Side-chain replacements in an antibody Fv directed at an NADH dehydrogenase subunit

The target was NADH dehydrogenase [ubiquinone] 1 beta subcomplex subunit 7, from Sauria.

Target sequence: MGAHLARRYAGGADTEPDPLAMPTFPPDLGLPGREPRTMVATAQQLSDGRVPLAQRDFCAHHLLRLMRCRRDAFPSLWQCQHLRHQWDSCQHHDYVMRMKEFERERRLLQRQKRIREREAAVAAE

Starting Fv, numbered sequentially along each chain: VH: QVQLKESGPDLVQPSQTLSLTCTVSGFSVRIYDVHWVRQPPGKGLEWVGTLRDDGATHYNSALKSRLSISRDTSKNQVFLKLSSLETEDTAMYYCTRDEEPDEDDTDMDYWGQGTSVTVSS VL: DIQMTQTTSSLSASLGDRVTFSCRASQDVIIFFNWYQQKPDGTVKLLIFYIDDLASGVPSRFSGSGSGTDYSLTIANLEQEDFATYFCQQDLDYPYTFGSGTKLEIK

Predicted complex (target, then binder):
Amino acid sequence: MGAHLARRYAGGADTEPDPLAMPTFPPDLGLPGREPRTMVATAQQLSDGRVPLAQRDFCAHHLLRLMRCRRDAFPSLWQCQHLRHQWDSCQHHDYVMRMKEFERERRLLQRQKRIREREAAVAAE
Amino acid sequence: QVQLKESGPDLVQPSQTLSLTCTVSGFSVRIYDVHWVRQPPGKGLEWVGTLRDDGATHYNSALKSRLSISRDTSKNQVFLKLSSLETEDTAMYYCTRDEEPDEDDTDMDYWGQGTSVTVSS
Amino acid sequence: DIQMTQTTSSLSASLGDRVTFSCRASQDVIIFFNWYQQKPDGTVKLLIFYIDDLASGVPSRFSGSGSGTDYSLTIANLEQEDFATYFCQQDLDYPYTFGSGTKLEIK
Repeated sequence: MGAHLARRYAGGADTEPDPLAMPTFPPDLGLPGREPRTMVATAQQLSDGRVPLAQRDFCAHHLLRLMRCRRDAFPSLWQCQHLRHQWDSCQHHDYVMRMKEFERERRLLQRQKRIREREAAVAAE
Repeated sequence: QVQLKESGPDLVQPSQTLSLTCTVSGFSVRIYDVHWVRQPPGKGLEWVGTLRDDGATHYNSALKSRLSISRDTSKNQVFLKLSSLETEDTAMYYCTRDEEPDEDDTDMDYWGQGTSVTVSS
Repeated sequence: DIQMTQTTSSLSASLGDRVTFSCRASQDVIIFFNWYQQKPDGTVKLLIFYIDDLASGVPSRFSGSGSGTDYSLTIANLEQEDFATYFCQQDLDYPYTFGSGTKLEIK
């Protein structure tokens, strides 16, 4: 208890995660059962499939399958609906995982700051 | 060892003010947030309020007009005051701390054992 | 305020069973969804945070799932210590709110 969306926006700049520099901490710190995400599609597969750079994410293998289905089934694109749902489901799961990673980074930065402040207060006595 | 212990009167009268103390050890209330949660007999858990590490308070809107949460950082204590008591305020009262796990502290939260408060004339 | 609804007040099960608890939030709580266990003696502990992450010391027979407004807790291979009351809770926004609880009783 204590996570909070409004707390996320009200936090100080020194404990706001930098998306370009994170993760600062080991991904399994205190959570030994968590597995890191892996790219399934290779760089060659993405280049050959002409996947836009913005869509080359952990779900791009689903997009490749969807793009092939839409090409082969044109104009009956409803036949690819299950592949679209698979890609959408993967993107939702990826969004949830990014939210968890970002929130974990913020909380660990806040803890690190609290520990530094506690140590500084003890040293000043 | 991290511990939280609630203390206060077990029987109070309506219209009086409830005063509870959460005494903590193993961590500093200047570093961690502390929450108050209550449970009326035979009912579920209800969040009462939060005292943040920086001293800011957040209260359950249903209780806000009667509720005050404060701390004494030198004694490592958190206080709950609930005025104008009603029989519906009869409950087990808990204080709790939570935190993200890291290499030095793998526990997510700690709860006190709770203290029973009966509001009866 | 975000309401957390546990429509089942009690479940009966035997040792070794698999049981699933359900909880519905009145709005999407994103990742800010937790499960708590309360033993018969009144002691409370966090079981699961962020939908499906196990708290420290919680056995792997516990698992969480769900998204948006619908969430579940599953216990595989029930043990004697698992007969308790289970509360869902959201911490997306104040006031933090709990479900009414589902009591797991031995059959």

Every structure and effect described here was computed, and none was measured.

The first variant carried heavy-chain H35A and light-chain D53Y: a far worse binder, by prediction. In the starting design, which served as the parent, light-chain Asp53 formed a salt bridge with target Lys100, while heavy-chain His35 made no steady target contact. The variant could not be placed reliably on the target. Tyrosine removed a charge that complemented the lysine, although the alanine may also have disturbed the antibody's own packing.

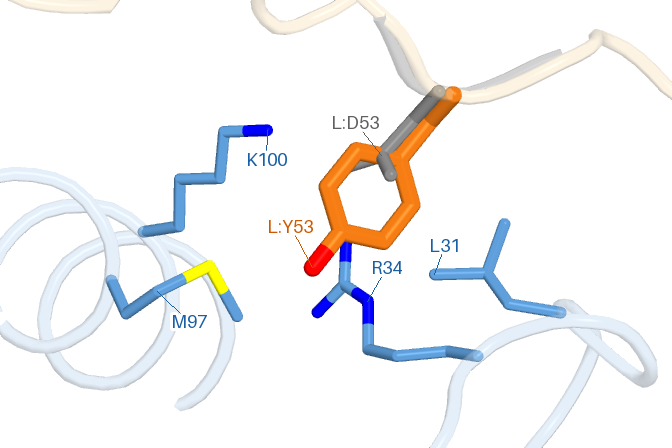
Light-chain D53Y, laid onto the parent's pose, with the old side chain gray, the new one orange, and target Leu31, Arg34, Met97 and Lys100 blue. In every panel, a dashed line is a polar contact in that particular model; some don't hold up in repeat predictions, and the text doesn't count them.

The predicted consequence of heavy-chain E103P was strengthened binding. This CDR-H3 glutamate had no stable partner on the target, whereas proline packed against target Leu29. Heavy-chain Glu99 also gained a backbone hydrogen bond to target Arg107, heavy-chain Glu100 met target Arg111, and light-chain Phe32 reached target Met99. Proline restricts the backbone, so it may have steadied the loop while adding nonpolar contact. This variant became the parent.

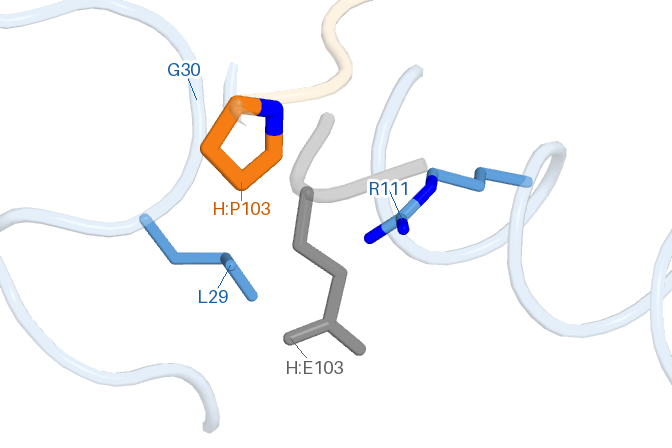
Heavy-chain E103P near target Leu29, Gly30 and Arg111, with the old binder laid onto the new pose.

In the presence of heavy-chain Y32W, P101V and P103L and light-chain D93N, modelled binding appeared greatly diminished. In the parent, heavy-chain Tyr32 lay against target Arg114, heavy-chain Pro101 against target Leu31, Arg107 and Leu108, and heavy-chain Pro103 against target Leu29. Light-chain Asp93 hydrogen-bonded to target His4 and formed a salt bridge with target Arg7, which neutral asparagine could not reproduce. No dependable complex emerged, so the loss could not be traced to any one replacement.

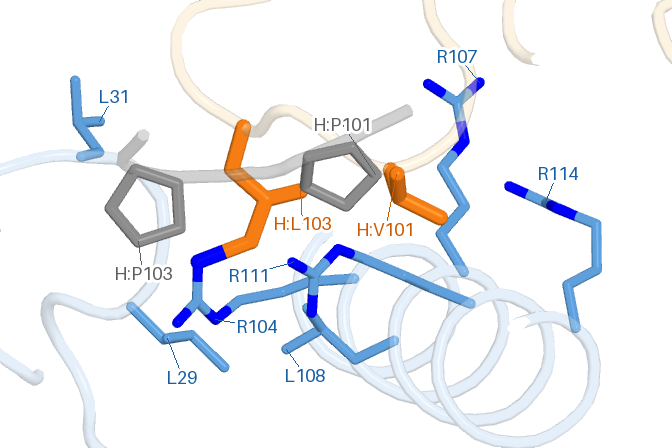
Heavy-chain P101V and P103L among target Leu29, Leu31, Arg107 and Leu108.

With heavy-chain P101A and light-chain I51Y swapped in, the Fv ended up a much weaker predicted binder. Its position on the target became uncertain. Alanine offered less surface than proline to target Leu31, Arg107 and Leu108, and would leave the loop more flexible. Light-chain Ile51 had only grazed target Val96, but a bulky tyrosine there might have distorted CDR-L2.

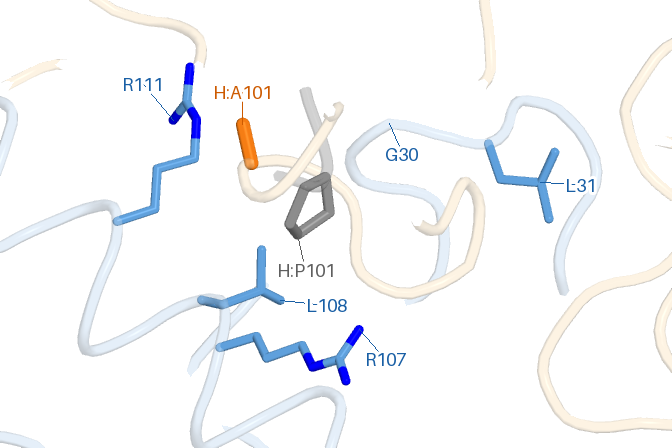
Heavy-chain P101A beside target Leu31, Arg107 and Leu108.

Relative to the parent, light-chain Y50G and D91L made the computed interaction far weaker. Light-chain Tyr50 had packed against and hydrogen-bonded to target Lys100 and Glu103, and light-chain Asp91 had made a backbone hydrogen bond to target Arg8. The variant had no convincing bound arrangement. Losing the ring, losing an acid near an arginine, or both could have been responsible.

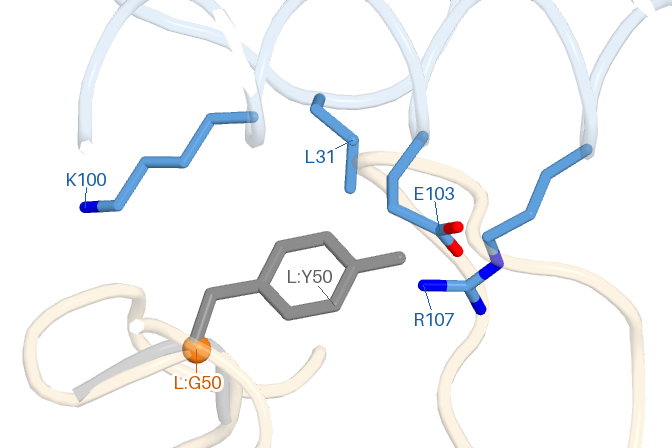
Light-chain Y50G, laid onto the parent's pose, near target Lys100, Glu103 and Arg107.

Modelling suggested that heavy-chain E100M and P103Y with light-chain I30G and D93L severely hindered recognition of the target. Heavy-chain Met100 lost the glutamate's salt bridge to target Arg114, and light-chain Leu93 held neither target His4 nor Arg7. Light-chain Ile30 had covered target Leu5, Tyr95 and Met99, whereas glycine merely brushed the methionine. Heavy-chain Tyr103 found target Gly30 and Leu108, but this apparently did not offset the lost charge pairing and hydrophobic contact.

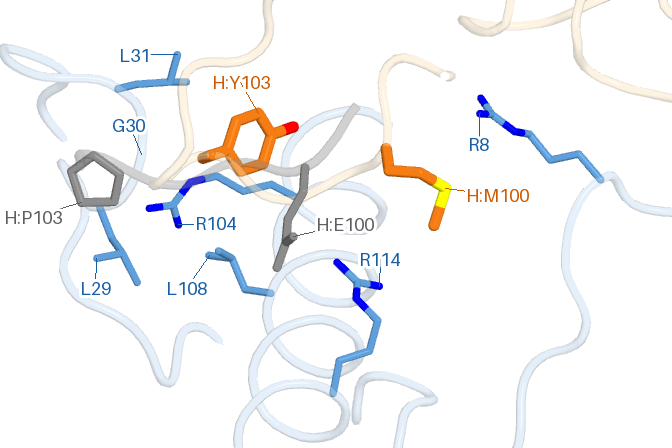
Heavy-chain E100M and P103Y with target Leu29, Gly30, Leu108 and Arg114.

Next came light-chain Y50Q alone: essentially no change in predicted binding. Glutamine kept the backbone hydrogen bond and packing with target Lys100 but gave up the contacts with target Glu103. Elsewhere, heavy-chain Pro103 gained contact with target Arg111, and light-chain Phe32 left target Met99. The aromatic ring thus seemed dispensable when glutamine took its place. The parent was retained.

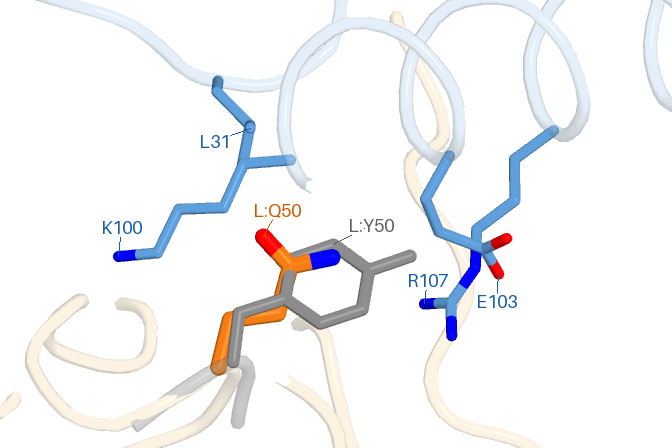
Light-chain Y50Q beside target Lys100, Glu103 and Arg107.

The computed consequence of heavy-chain E100K with light-chain Y50L, D91P and D93Y was greatly weakened binding. The lysine put positive charge where glutamate had paired with target Arg114, and light-chain Pro91 and Tyr93 no longer engaged target His4, Arg7 or Arg8. Light-chain Leu50 kept only the backbone hydrogen bond to target Lys100. The Fv shifted, and heavy-chain Glu99 lost its bond to target Arg107. Stripping acids from a surface facing so many arginines was a plausible cause.

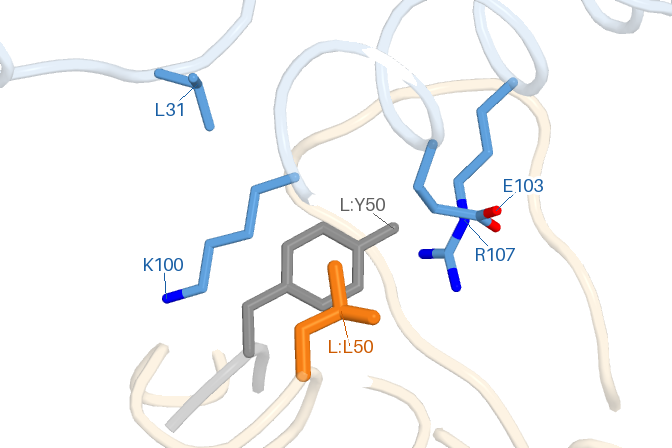
Light-chain Y50L beside target Lys100, Glu103 and Arg107.

In the presence of heavy-chain E100H and P101S and light-chain D91E and D93L, predicted binding appeared diminished. The Fv again moved, and the salt bridges from the replaced acids to target Arg114 and Arg7 disappeared. Heavy-chain His100 now lay against target Arg7, while heavy-chain Ser101 touched target Arg111 in place of the leucine patch. Light-chain Glu91 preserved the charge but only skimmed target Ala6, suggesting that charge alone did not secure the contact with target Arg8 in this arrangement.

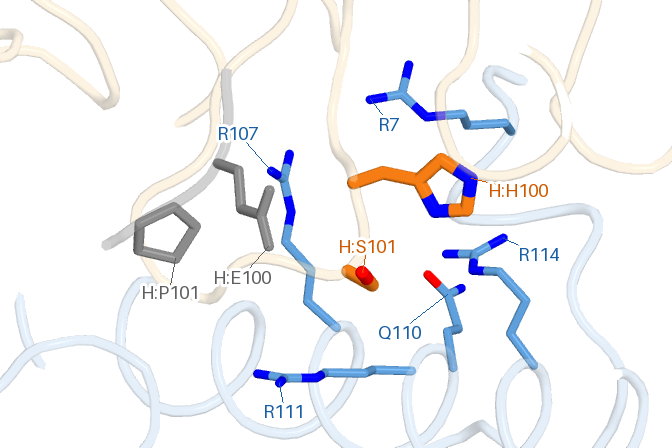
Heavy-chain P101S and E100H near target Arg7, Arg111 and Arg114, with the old binder laid onto the new pose.

Once heavy-chain I31V and D107Y were swapped in, the Fv ended up a stronger predicted binder. Valine still packed against target Arg114, though without the backbone hydrogen bond that isoleucine had made, and neither residue at heavy-chain position 107 contacted the target steadily. The Fv settled differently, bringing heavy-chain Pro103 against target Arg111. These contacts did not clearly explain the gain. Both replacements passed into the new parent.

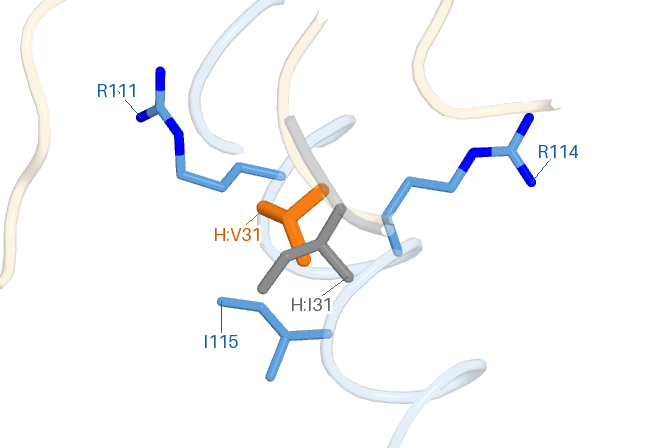
Heavy-chain I31V near target Arg111, Arg114 and Ile115, with the old binder laid onto the new pose.

Relative to this parent, heavy-chain D53P and light-chain D93G made the modelled interaction weaker. Heavy-chain position 53 had no lasting target contact before or after. Light-chain Gly93 lost the hydrogen bond to target His4 and the salt bridge to target Arg7, and only grazed target Ala3. As the Fv shifted, light-chain Ile2 and Gln27 also released target His4, and light-chain Ile30 left target Leu5. The aspartate had probably anchored this end of the interface, although an indirect effect of the proline remained possible.

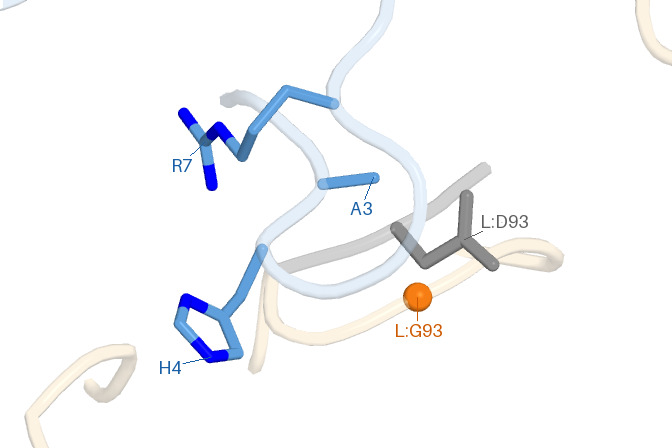
Light-chain D93G beside target Ala3, His4 and Arg7.

Modelling suggested that heavy-chain D98E, P101I and T106G with light-chain Y96W enhanced recognition of the target. Heavy-chain Asp98 had scarcely reached target Arg107, whereas the longer glutamate formed a salt bridge with target Arg114. Heavy-chain Ile101 gave up a backbone hydrogen bond to target Arg111 but extended the proline's packing on target Gly30 and Leu31 to Arg104, Arg107 and Leu108. Heavy-chain Asp102 gained a salt bridge to target Arg111. Heavy-chain Gly106 and light-chain Trp96 made little or no target contact, so the glutamate and isoleucine offered the likeliest explanation, though neither was tested alone. All four replacements were carried forward.

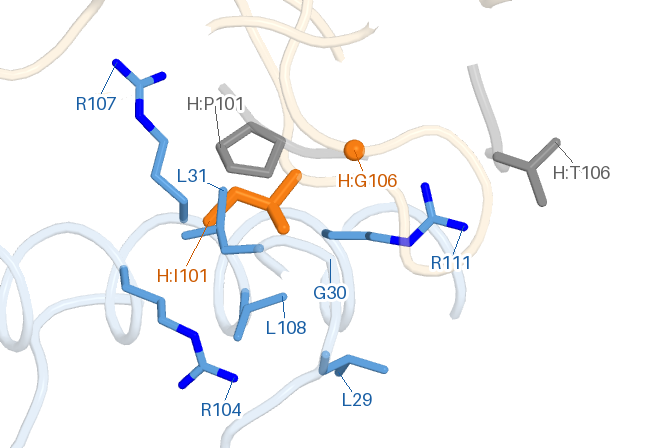
Heavy-chain P101I and T106G among target Gly30, Leu31, Arg104, Arg107 and Leu108.

Another variant combined heavy-chain D102G with light-chain I31A, D52R and D93S: a far worse predicted binder. In the parent, heavy-chain Asp102 paired with target Arg111, and light-chain Asp52 and Asp93 with target Lys100 and Arg7, respectively. Light-chain Ile31 nestled among target Val96, Met99, Lys100 and Glu103. No reliable complex was obtained, but the lost acids, the reduced packing and an arginine facing a lysine could each have contributed.

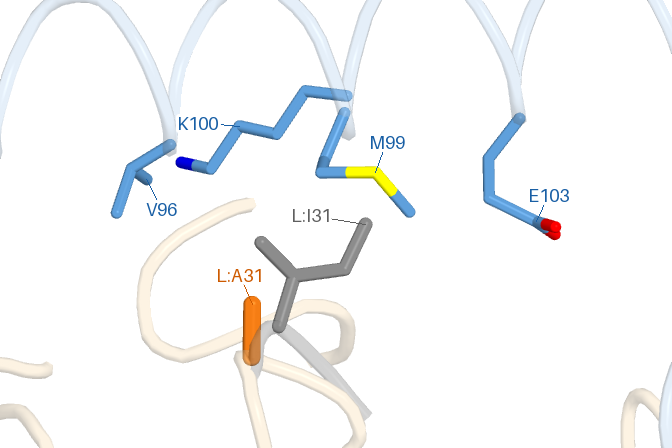
Light-chain I31A, laid onto the parent's pose, among target Val96, Met99, Lys100 and Glu103.

The predicted consequence of heavy-chain Y32W alone was preserved binding. Tryptophan rested against target Arg114 as tyrosine had, so either ring seemed to serve. Heavy-chain Glu99 gained a salt bridge to target Arg107, while heavy-chain Asp102 lost its bridge to target Arg111. This tolerance hinted that the earlier variant containing Y32W had suffered from its other replacements, although its parent was different. Tyrosine was kept.

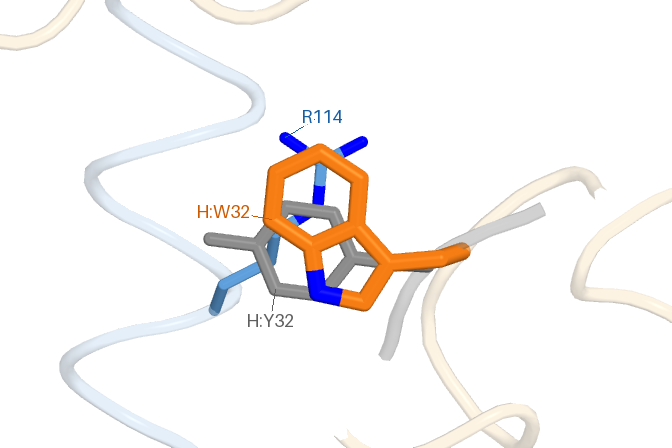
Heavy-chain Y32W beside target Arg114.

The best design therefore carried heavy-chain I31V, D98E, P101I, E103P, T106G and D107Y and light-chain Y96W. It was predicted to bind far better than the starting Fv, with moderate confidence in the modelled interface, where heavy-chain Tyr107 now hydrogen-bonded to target Arg107.

Final sequence: VH: QVQLKESGPDLVQPSQTLSLTCTVSGFSVRVYDVHWVRQPPGKGLEWVGTLRDDGATHYNSALKSRLSISRDTSKNQVFLKLSSLETEDTAMYYCTREEEIDPDDGYMDYWGQGTSVTVSS VL: DIQMTQTTSSLSASLGDRVTFSCRASQDVIIFFNWYQQKPDGTVKLLIFYIDDLASGVPSRFSGSGSGTDYSLTIANLEQEDFATYFCQQDLDYPWTFGSGTKLEIK

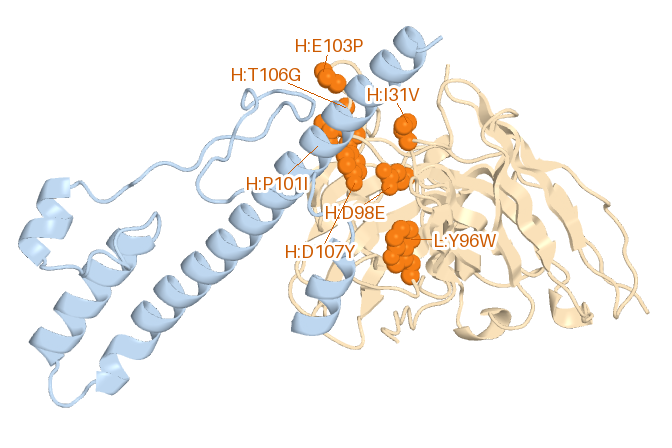
The final complex, with the target pale blue, the binder pale orange and the side chains that differ from the start as orange spheres.

Overall, the predictions favored acidic side chains facing the target's basic helices: heavy-chain Glu98, Glu100 and Asp102 at target Arg111 and Arg114, light-chain Asp52 and Asp53 at target Lys100, and light-chain Asp91 and Asp93 at target Arg8 and Arg7. They also favored nonpolar packing, with light-chain Ile30 and Ile31 around target Met99, heavy-chain Ile101 against target Leu31 and Leu108, and heavy-chain Pro103 beside target Leu29. That proline was the only gain isolated by a single replacement. Glutamine at light-chain position 50 and tryptophan at heavy-chain position 32 were tolerated without benefit. The changes to avoid, judged from variants with several replacements each, were neutralizing or reversing the interface acids, shrinking light-chain Ile30 or Ile31, and placing a small side chain such as alanine or serine at heavy-chain position 101.